Student: How does an antibody grip a surface where hydrophobic side chains sit among both acidic and basic ones? That is the problem posed by this CdiI immunity protein domain-containing protein from Acidobacteriota.

The target sequence: MLKRRAAVKKRYGRFFDQVSEILFRNDPIGINFEDNTDEYEPEVETILPRLSECNSHEDVLLVVHEEFRKWFNGDAGPRTNYTRISQEIWDAWQRSELKSKTWQ

The starting antibody Fv: VH: QVQLLESGGGLVQPGGSLRLSCAASGFTFSSLDMSWVRQAPGKGLEWVSGIEGDGDNTYYADSVKGRFTISRDNSKNTLYLQMNSLRAEDTAVYYCARLATRRRNGENSNYWGQGTLVTVSS VL: QSVLTQPPSASGTPGQRVTISCSGSSSDIYVDYVSWYQQLPGTAPKLLIYKNKARASGVPDRFSGSKSGTSASLAISGLQSEDEADYYCSARDPDIRGDVFGGGTKLTVL

Here is the predicted structure of the unmutated complex.
């Protein structure tokens, strides 16, 4: 088994924390208890590596919902619950240094 | 009051088949993912299978893939487990369960039946 | 085999605090969306803690859960004789789209 979460946190730096905050604030699963700001880190871990695949907000929406369904199955709810979250992630991704860095 | 009542357990020979049923009441069955969890005598809990609320997606532990089939009939509020090609290591109490996921603006929905014993022995 | 490791046993005397750990098969594996269950002999498991640290309805506040990345803990303070039971952790596994359970901890109250 790989040290996936630690590696993702290191690779994405502050962007990891930005996406974590977006998920925590919007709380699509209803697990935010006001002071557990790291509660959505599992989803951030699996979403961030897939953002380089995305060319639009709609791509991000599909990725985000798919990853939540991996964690929660039917309890993730419909894709439409993730529209605002995906817009915020897409906007943050477009502003990030990570998108502007082309890698091989 | 929530109730999950399993039935269909019993003694069966290796290679045989059984179908377990779980009658659900006291909650909106059709909206919830459901699971089967088993416990061999003197051993720990093992997740076996899960199914989404509308029945469209099913999931299995590696130990049972290809042999067990989970299904549901939402019109009867009933969950099923079809067990084929049974082996001695499938001997266990089988629990029908709703495993915990807190929904937005809702109460925790974690429910377990009392279990039904399946014994696979020649 | 269980993906989650628990000590097979734990013990304490009435009034003490006991902790039961739950971790992935190596220190590099995170445990996510942890629940804790109590199982009395001959009964179905009962949920104590879900989503790492939220207490289920009716569970006394002397039961608490915590999580630190790759490990989770159940703490029982003010230990009582009726706490003698088997305790299981569980975590979400998105690769199998299901839950995994720890091997269980038998708690003895001395």
């Amino acid at each position: 088994m790989l040290k996936r979460r630690a590696a993702v946190k290191k690779r994405y730096g502050r962007f990891f924390d930005q996406v974590s905050e977006i998920l925590f604030r919007n709380d699509p699963i209803g697990i935010n208890f006001e002071d557990n700001t790291d509660e959505y880190e599992p989803e951030v871990e699996t979403i961030l590596p897939r953002l380089s695949e995305c060319n639009s907000h709609e791509d991000v929406l599909l990725v985000v919902h798919e990853e939540f369904r991996k964690w929660f199955n039917g309890d993730a709810g419909p894709r439409t619950n993730y529209t605002r979250i995906s817009q915020e992630i897409w906007d943050a991704w477009q502003r990030s240094e990570l998108k502007s860095k082309t890698w091989q | 009051q929530v109730q999950l009542l399993e039935s269909g357990g019993g003694l069966v020979q290796p290679g045989g088949s059984l179908r377990l049923s779980c009658a659900a009441s006291g909650f909106t069955f059709s909206s919830l993912d459901m699971s089967w969890v088993r416990q061999a005598p003197g051993k720990g809990l093992e997740w076996v299978s899960g199914i989404e609320g509308d029945g469209d997606n099913t999931y299995y532990a590696d130990s049972v893939k290809g042999r067990f089939t989970i299904s549901r009939d939402n019109s009867k509020n009933t969950l099923y487990l079809q067990m084929n090609s049974l082996r001695a290591e499938d001997t266990a109490v089988y629990y029908c369960a709703r495993l915990a996921t807190r929904r937005r603006n809702g109460e925790n929905s974690n429910y377990w039946g009392q279990g039904t014993l399946v014994t696979v022995s020649s | 085999q269980s993906v989650l490791t628990q000590p097979p046993s734990a013990s304490g005397t009435p009034g003490q605090r006991v902790t039961i750990s739950c971790s992935g098969s190596s220190s590099d594996i995170y445990v996510d969306y942890v629940s804790w269950y109590q199982q009395l002999p001959g009964t179905a498991p009962k949920l104590l803690i879900y989503k790492n640290k939220a207490r289920a309805s009716g569970v006394p506040d002397r039961f608490s859960g915590s999580k630190s990345g790759t490990s989770a803990s159940l703490a029982i303070s003010g230990l009582q004789s009726e706490d003698e039971a088997d305790y299981y952790c569980s975590a979400r596994d998105p690769d199998i789209r299901g839950d995994v359970f720890g091997g269980g901890t038998k708690l003895t109250v001395l």

Tutor: Every structure and binding verdict here comes from computation rather than experiment. Binder residues carry HC or LC, for heavy or light chain, and all others belong to the target. Numbering is sequential along each chain.

Student: HC Tyr59 rests against Asn73, and LC Asn52 hydrogen-bonds to Glu39. What's the verdict on HC p.Tyr59Arg with LC p.Asn52Val?

Tutor: Unfavourable, with much weaker predicted binding. HC Arg59 still meets Asn73, but LC Val52 has no lasting contact, and the antibody shifts. The lost hydrogen bond or the added charge could be responsible.

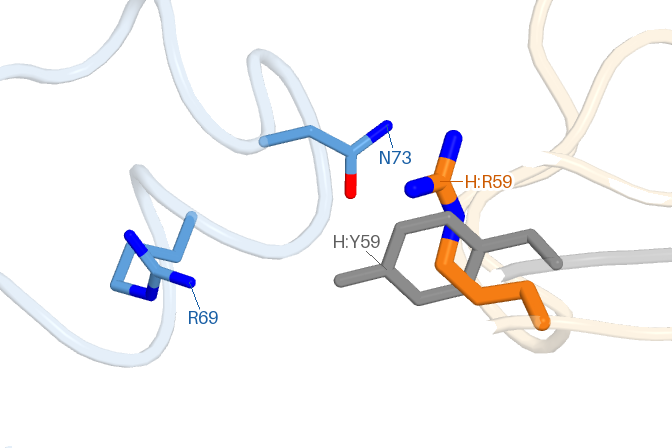
HC p.Tyr59Arg, with the old side chain gray, the new one orange, and target Arg69 and Asn73 blue. Only one of the repeated predictions is pictured each time, with dashes for its possible hydrogen bonds; a bond that most other predictions lack is treated as absent in the text.

Student: In CDR-H3, HC Thr101 grazes Phe72, and HC Arg104 grazes Pro28 and Ile29. With HC p.Thr101Ser and HC p.Arg104Trp, should we expect improvement?

Tutor: No, expect a steep decline. No reliable pose emerges, so contacts cannot explain it.

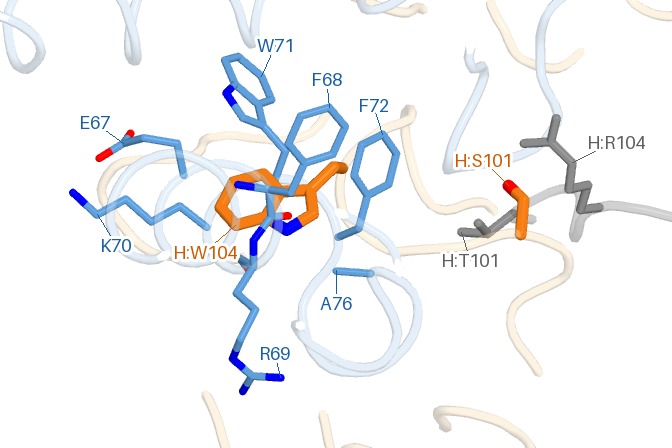
HC p.Thr101Ser and HC p.Arg104Trp laid onto the earlier pose, with target Trp71 and Phe72.

Student: HC Arg102 brushes Ile29 and Ile31, and HC Arg103 brushes Ile29. Do HC p.Arg102Ala and HC p.Arg103Thr give the target a stronger partner?

Tutor: Yes, a stronger one is predicted, and this becomes the best design so far. HC Ala102 settles against Ile31, HC Thr103 skims Ile29 and Gly30, and HC Arg104 gains a backbone-to-backbone hydrogen bond with Ile29. Smaller, uncharged side chains probably let the loop approach this hydrophobic stretch.

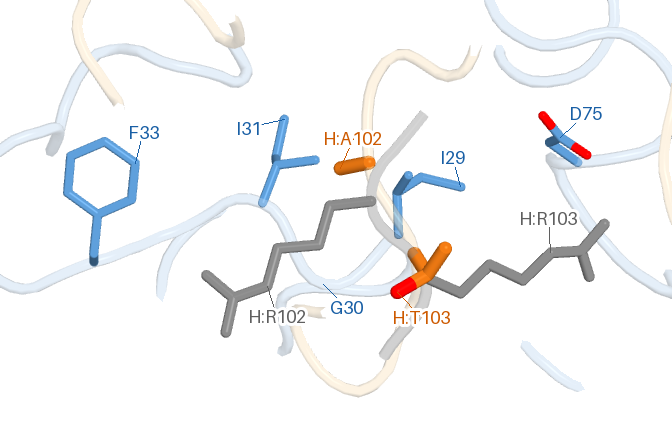
HC p.Arg102Ala and HC p.Arg103Thr, with target Ile29, Gly30 and Ile31.

Student: LC Arg92, in CDR-L3, lies against Trp71 and hydrogen-bonds to its backbone. Does LC p.Arg92Lys, with HC p.Thr103Gly at that lightly touching threonine, lose or gain affinity?

Tutor: Neither, as modelled, so they are not kept. LC Lys92 loses the hydrogen bond but touches both Trp71 and Phe72, perhaps an even trade. HC Gly103 makes only glancing contact.

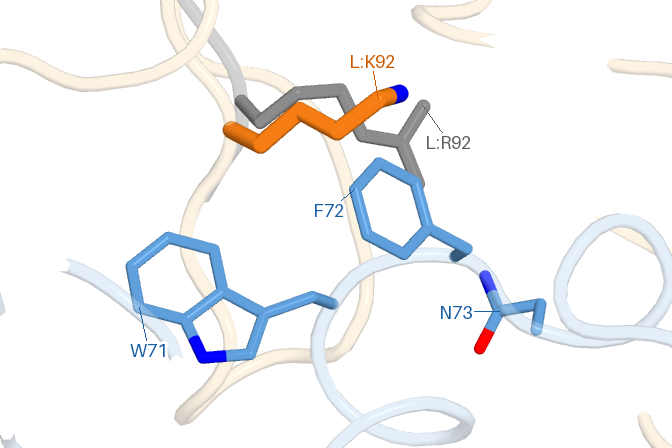
LC p.Arg92Lys, with target Trp71, Phe72 and Asn73.

Student: LC Lys53 touches Phe33 and forms a salt bridge with Asp35. LC Arg97 lies along Lys70 and hydrogen-bonds to Asn73 and the Arg69 backbone. What's the verdict on LC p.Lys53His with LC p.Arg97Asp?

Tutor: Unfavourable, with far weaker computed binding. LC His53 only grazes Glu39, and LC Asp97 only grazes Lys70. An acid near Arg69 and Lys70 sounds attractive, but both new side chains may be too short to reach the old partners.

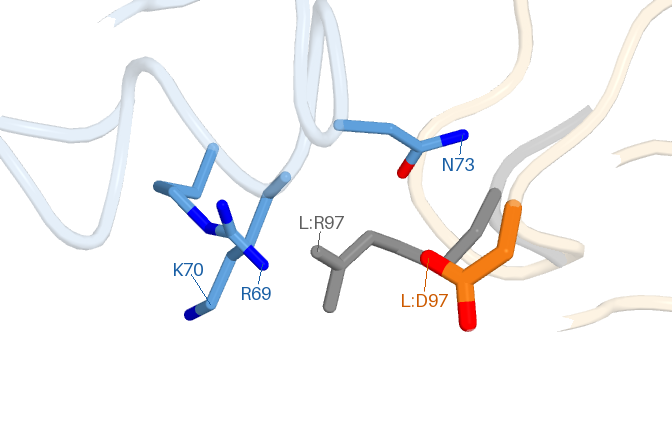
LC p.Arg97Asp, with target Arg69, Lys70 and Asn73.

Student: HC Arg98 pairs with Asp75, and LC Pro94 sits against Lys70 and Trp71. Should HC p.Arg98Glu with LC p.Pro94Asn improve the binder?

Tutor: No, expect a decline. LC Asn94 keeps both neighbours, whereas HC Glu98 loses hold of the target. Reversing a charge that faces an aspartate is the likelier cause, though losing proline's rigidity may contribute.

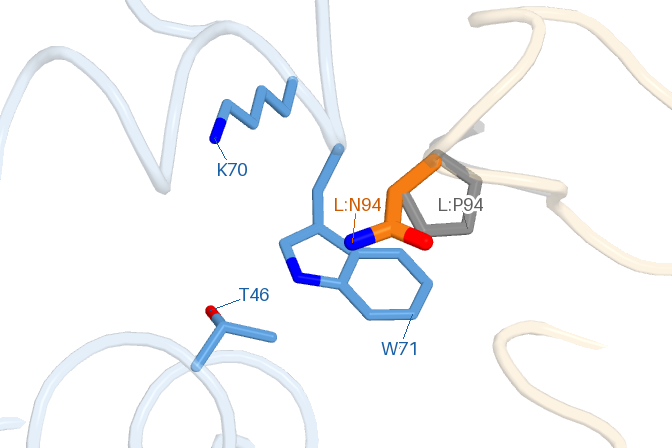
LC p.Pro94Asn, with target Lys70 and Trp71.

Student: In CDR-L1, LC Ser27 has no stable contact, while LC Asp32 pairs with Arg5 and touches Pro42 and Trp71. Do LC p.Ser27Gln and LC p.Asp32Met make a stronger partner?

Tutor: No, a weaker one is predicted. LC Gln27 reaches Met1, but LC Met32 retains only Trp71. The new packing apparently cannot repay the lost salt bridge.

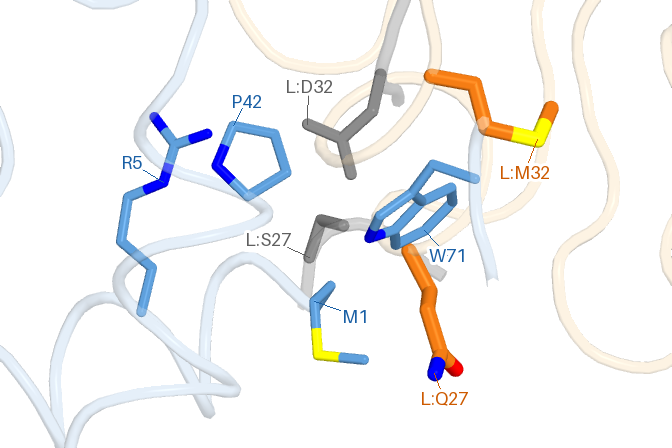
LC p.Ser27Gln and LC p.Asp32Met, with target Met1, Arg5, Pro42 and Trp71.

Student: LC Tyr33 nestles among Ile31, Pro42, Glu43, Trp71 and Phe72, hydrogen-bonding to Glu43 and the Glu39 backbone. LC Arg92 still holds Trp71. Do LC p.Tyr33Phe and LC p.Arg92Tyr lose or gain affinity?

Tutor: They lose a great deal of predicted affinity. LC Phe33 makes neither hydrogen bond and packs less widely, although LC Tyr92 bonds to Asn73 and the Lys70 backbone. The missing hydroxyl is a plausible cause, but this step does not isolate it.

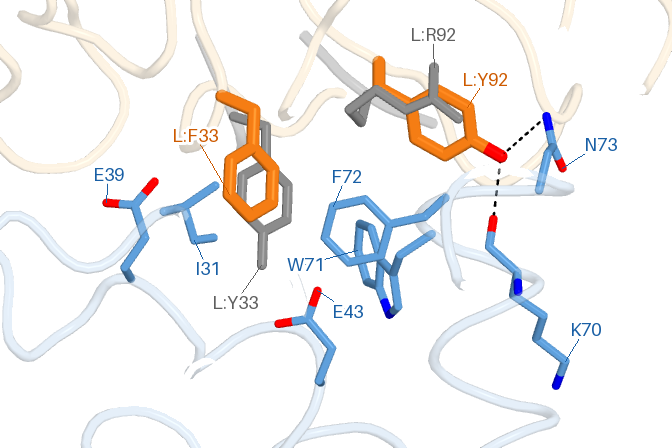
LC p.Tyr33Phe and LC p.Arg92Tyr, with target Glu39, Glu43, Lys70 and Trp71.

Student: With HC Thr103 skimming Ile29 and LC Arg92 on Trp71, what's the verdict on HC p.Thr103Gly plus LC p.Arg92Phe?

Tutor: Unfavourable, with weaker modelled binding. LC Phe92 touches Trp71 without a hydrogen bond, HC Gly103 has no lasting contact, and the pose moves. The same glycine is tolerated alongside LC Lys92, which suggests that a flexible cation suits that position better than this ring.

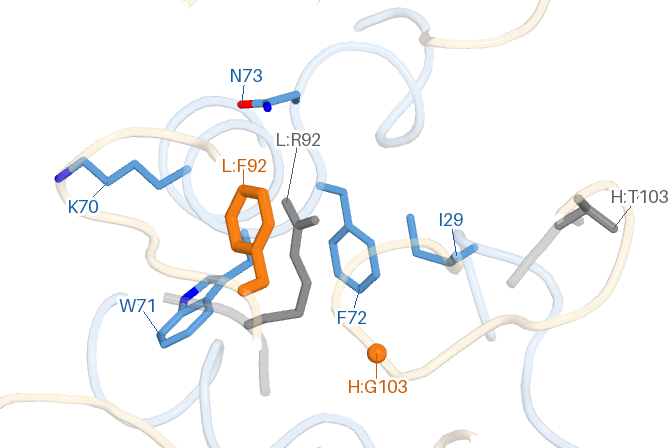
HC p.Thr103Gly and LC p.Arg92Phe, with target Ile29, Trp71 and Phe72.

Student: HC Tyr59 leans on Asn73, and LC Tyr30 on Arg5. If we introduce HC p.Tyr59Ser and LC p.Tyr30Arg, should the binder improve?

Tutor: Yes, improvement is expected, and both carry forward. HC Ser59 lets go of the target, but LC Arg30 forms a salt bridge with Glu45 and lies against Leu2, Arg4 and Trp71. The backbone of its loop gains hydrogen bonds to Lys3 and Arg4. These gains probably outweigh repulsion from nearby Arg4 and Arg5.

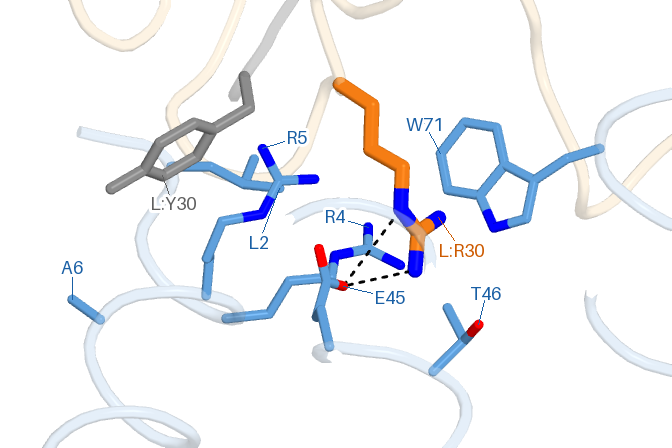
LC p.Tyr30Arg, with target Leu2, Arg4, Arg5, Glu45 and Trp71.

Student: Here HC Thr103 just brushes Ile29, and LC Arg92 keeps its bond to Trp71. Do HC p.Thr103Arg and LC p.Arg92Lys give a stronger partner than the best design so far?

Tutor: No, a weaker one, by prediction. LC Lys92 again meets Trp71 and Phe72, HC Arg103 hardly engages, and several light-chain contacts with Arg4 disappear. Since the lysine is tolerated earlier, suspicion falls on the bulky arginine, though the background differs.

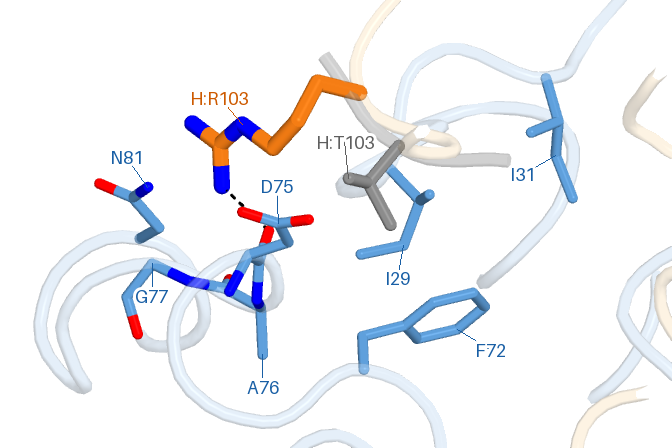
HC p.Thr103Arg, with target Ile29, Ile31 and Asp75.

Student: LC Arg97 now touches Lys70 and bonds through its backbone to Asn73. Does LC p.Arg97Gln, with HC p.Thr103Ile beside Ile29, lose or gain affinity?

Tutor: It loses heavily in computed affinity. LC Gln97 keeps those contacts and even adds hydrogen bonds, while HC Ile103 grazes Ile31, so local contacts do not explain the drop. Links lost elsewhere, to Lys3 and Arg4, may matter.

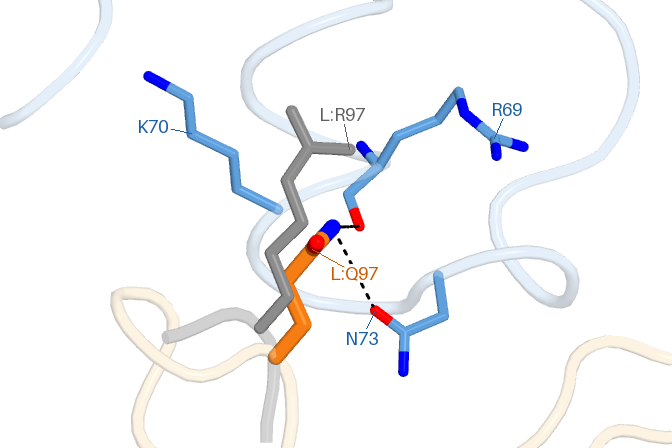
LC p.Arg97Gln, with target Arg69, Lys70 and Asn73.

Student: LC Arg30 pairs with Glu45, and LC Asp95 with Arg4. What's the verdict on LC p.Arg30Gly with LC p.Asp95Glu?

Tutor: Unfavourable, with much weaker binding expected. LC Gly30 merely brushes Met1, and LC Glu95 finds no steady partner, so both salt bridges vanish. Glycine has no side chain to pack, and the longer acid may misplace its charge.

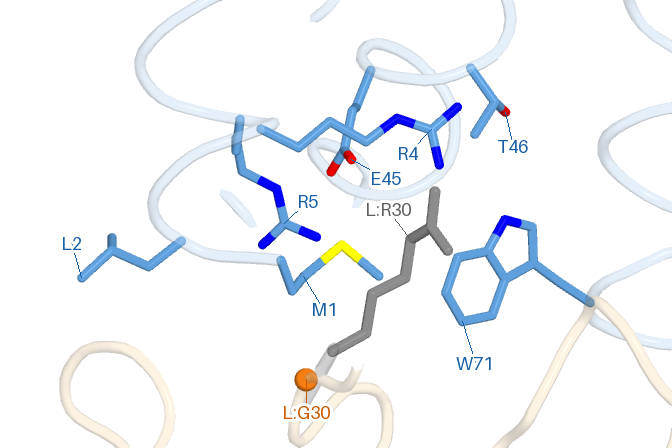
LC p.Arg30Gly, with target Met1, Arg4, Glu45 and Trp71.

Student: With LC Arg30 on Glu45 and LC Arg97 on Lys70, should we expect improvement from LC p.Arg30Lys and LC p.Arg97Asn?

Tutor: No, expect a large decline. There is no trustworthy pose to interpret, and either replacement could be responsible.

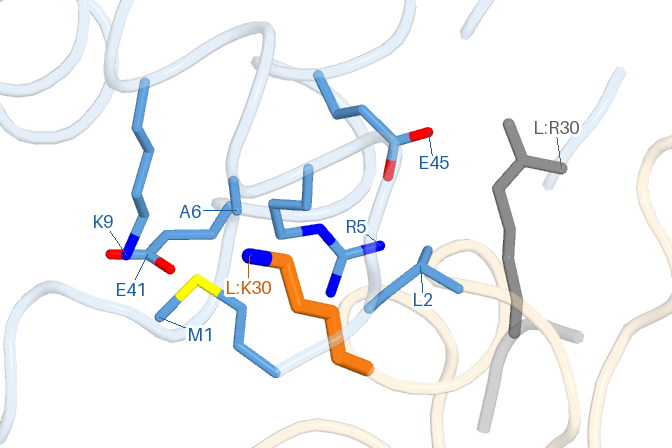
LC p.Arg30Lys laid onto the earlier pose, with target Leu2, Arg5 and Glu45.

Student: HC Glu52, in CDR-H2, pairs with Arg69, touches Asn73 and Gly74, and bonds to the Gly74 backbone. LC Arg92 remains on Trp71. Do HC p.Glu52Gln and LC p.Arg92Lys make a stronger partner?

Tutor: Yes, a stronger one is predicted, and both are kept. HC Gln52 hydrogen-bonds to Arg69 and rests on Gly74, LC Lys92 spans Trp71 and Phe72, and HC Arg104 gains contacts with Pro28 and Ile29. The lysine brings no gain in its other pairings, so the glutamine may be helping, perhaps by reducing negative charge around Asp75.

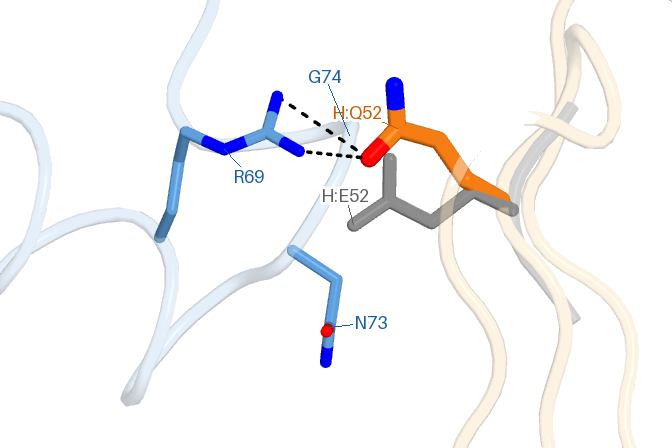
HC p.Glu52Gln, with target Arg69, Asn73 and Gly74.

Student: Which design comes out best overall?

Tutor: This one, which is predicted to bind far better than the start. It carries HC p.Glu52Gln, HC p.Tyr59Ser, HC p.Arg102Ala, HC p.Arg103Thr, LC p.Tyr30Arg and LC p.Arg92Lys.

Its sequence: VH: QVQLLESGGGLVQPGGSLRLSCAASGFTFSSLDMSWVRQAPGKGLEWVSGIQGDGDNTSYADSVKGRFTISRDNSKNTLYLQMNSLRAEDTAVYYCARLATATRNGENSNYWGQGTLVTVSS VL: QSVLTQPPSASGTPGQRVTISCSGSSSDIRVDYVSWYQQLPGTAPKLLIYKNKARASGVPDRFSGSKSGTSASLAISGLQSEDEADYYCSAKDPDIRGDVFGGGTKLTVL

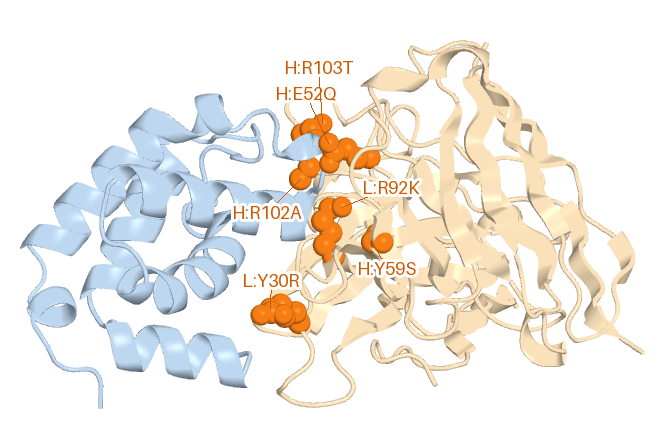
The final complex, with the target pale blue, the binder pale orange and the side chains that differ from the start as orange spheres.

Student: So what does this target want from a binder?

Tutor: The predictions favour a packed centre ringed by matched charges. At the centre, LC Tyr33 offers a ring and a hydroxyl, while LC Lys92 and LC Pro94 cover Trp71. Around it, LC Arg30, LC Lys53 and HC Arg98 meet Glu45, Asp35 and Asp75, while LC Asp32 and LC Asp95 meet Arg5 and Arg4. Also favoured are small, uncharged HC Ala102 and HC Thr103 near the Ile29 to Ile31 loop, neutral HC Gln52 at Arg69, and long LC Arg97 along Lys70.

They argue against removing the rim's salt bridges, stripping the hydroxyl from LC Tyr33, putting an aromatic ring at LC position 92, or shortening LC Arg97. Because the replacements come in pairs, most of these single-position preferences remain inferences.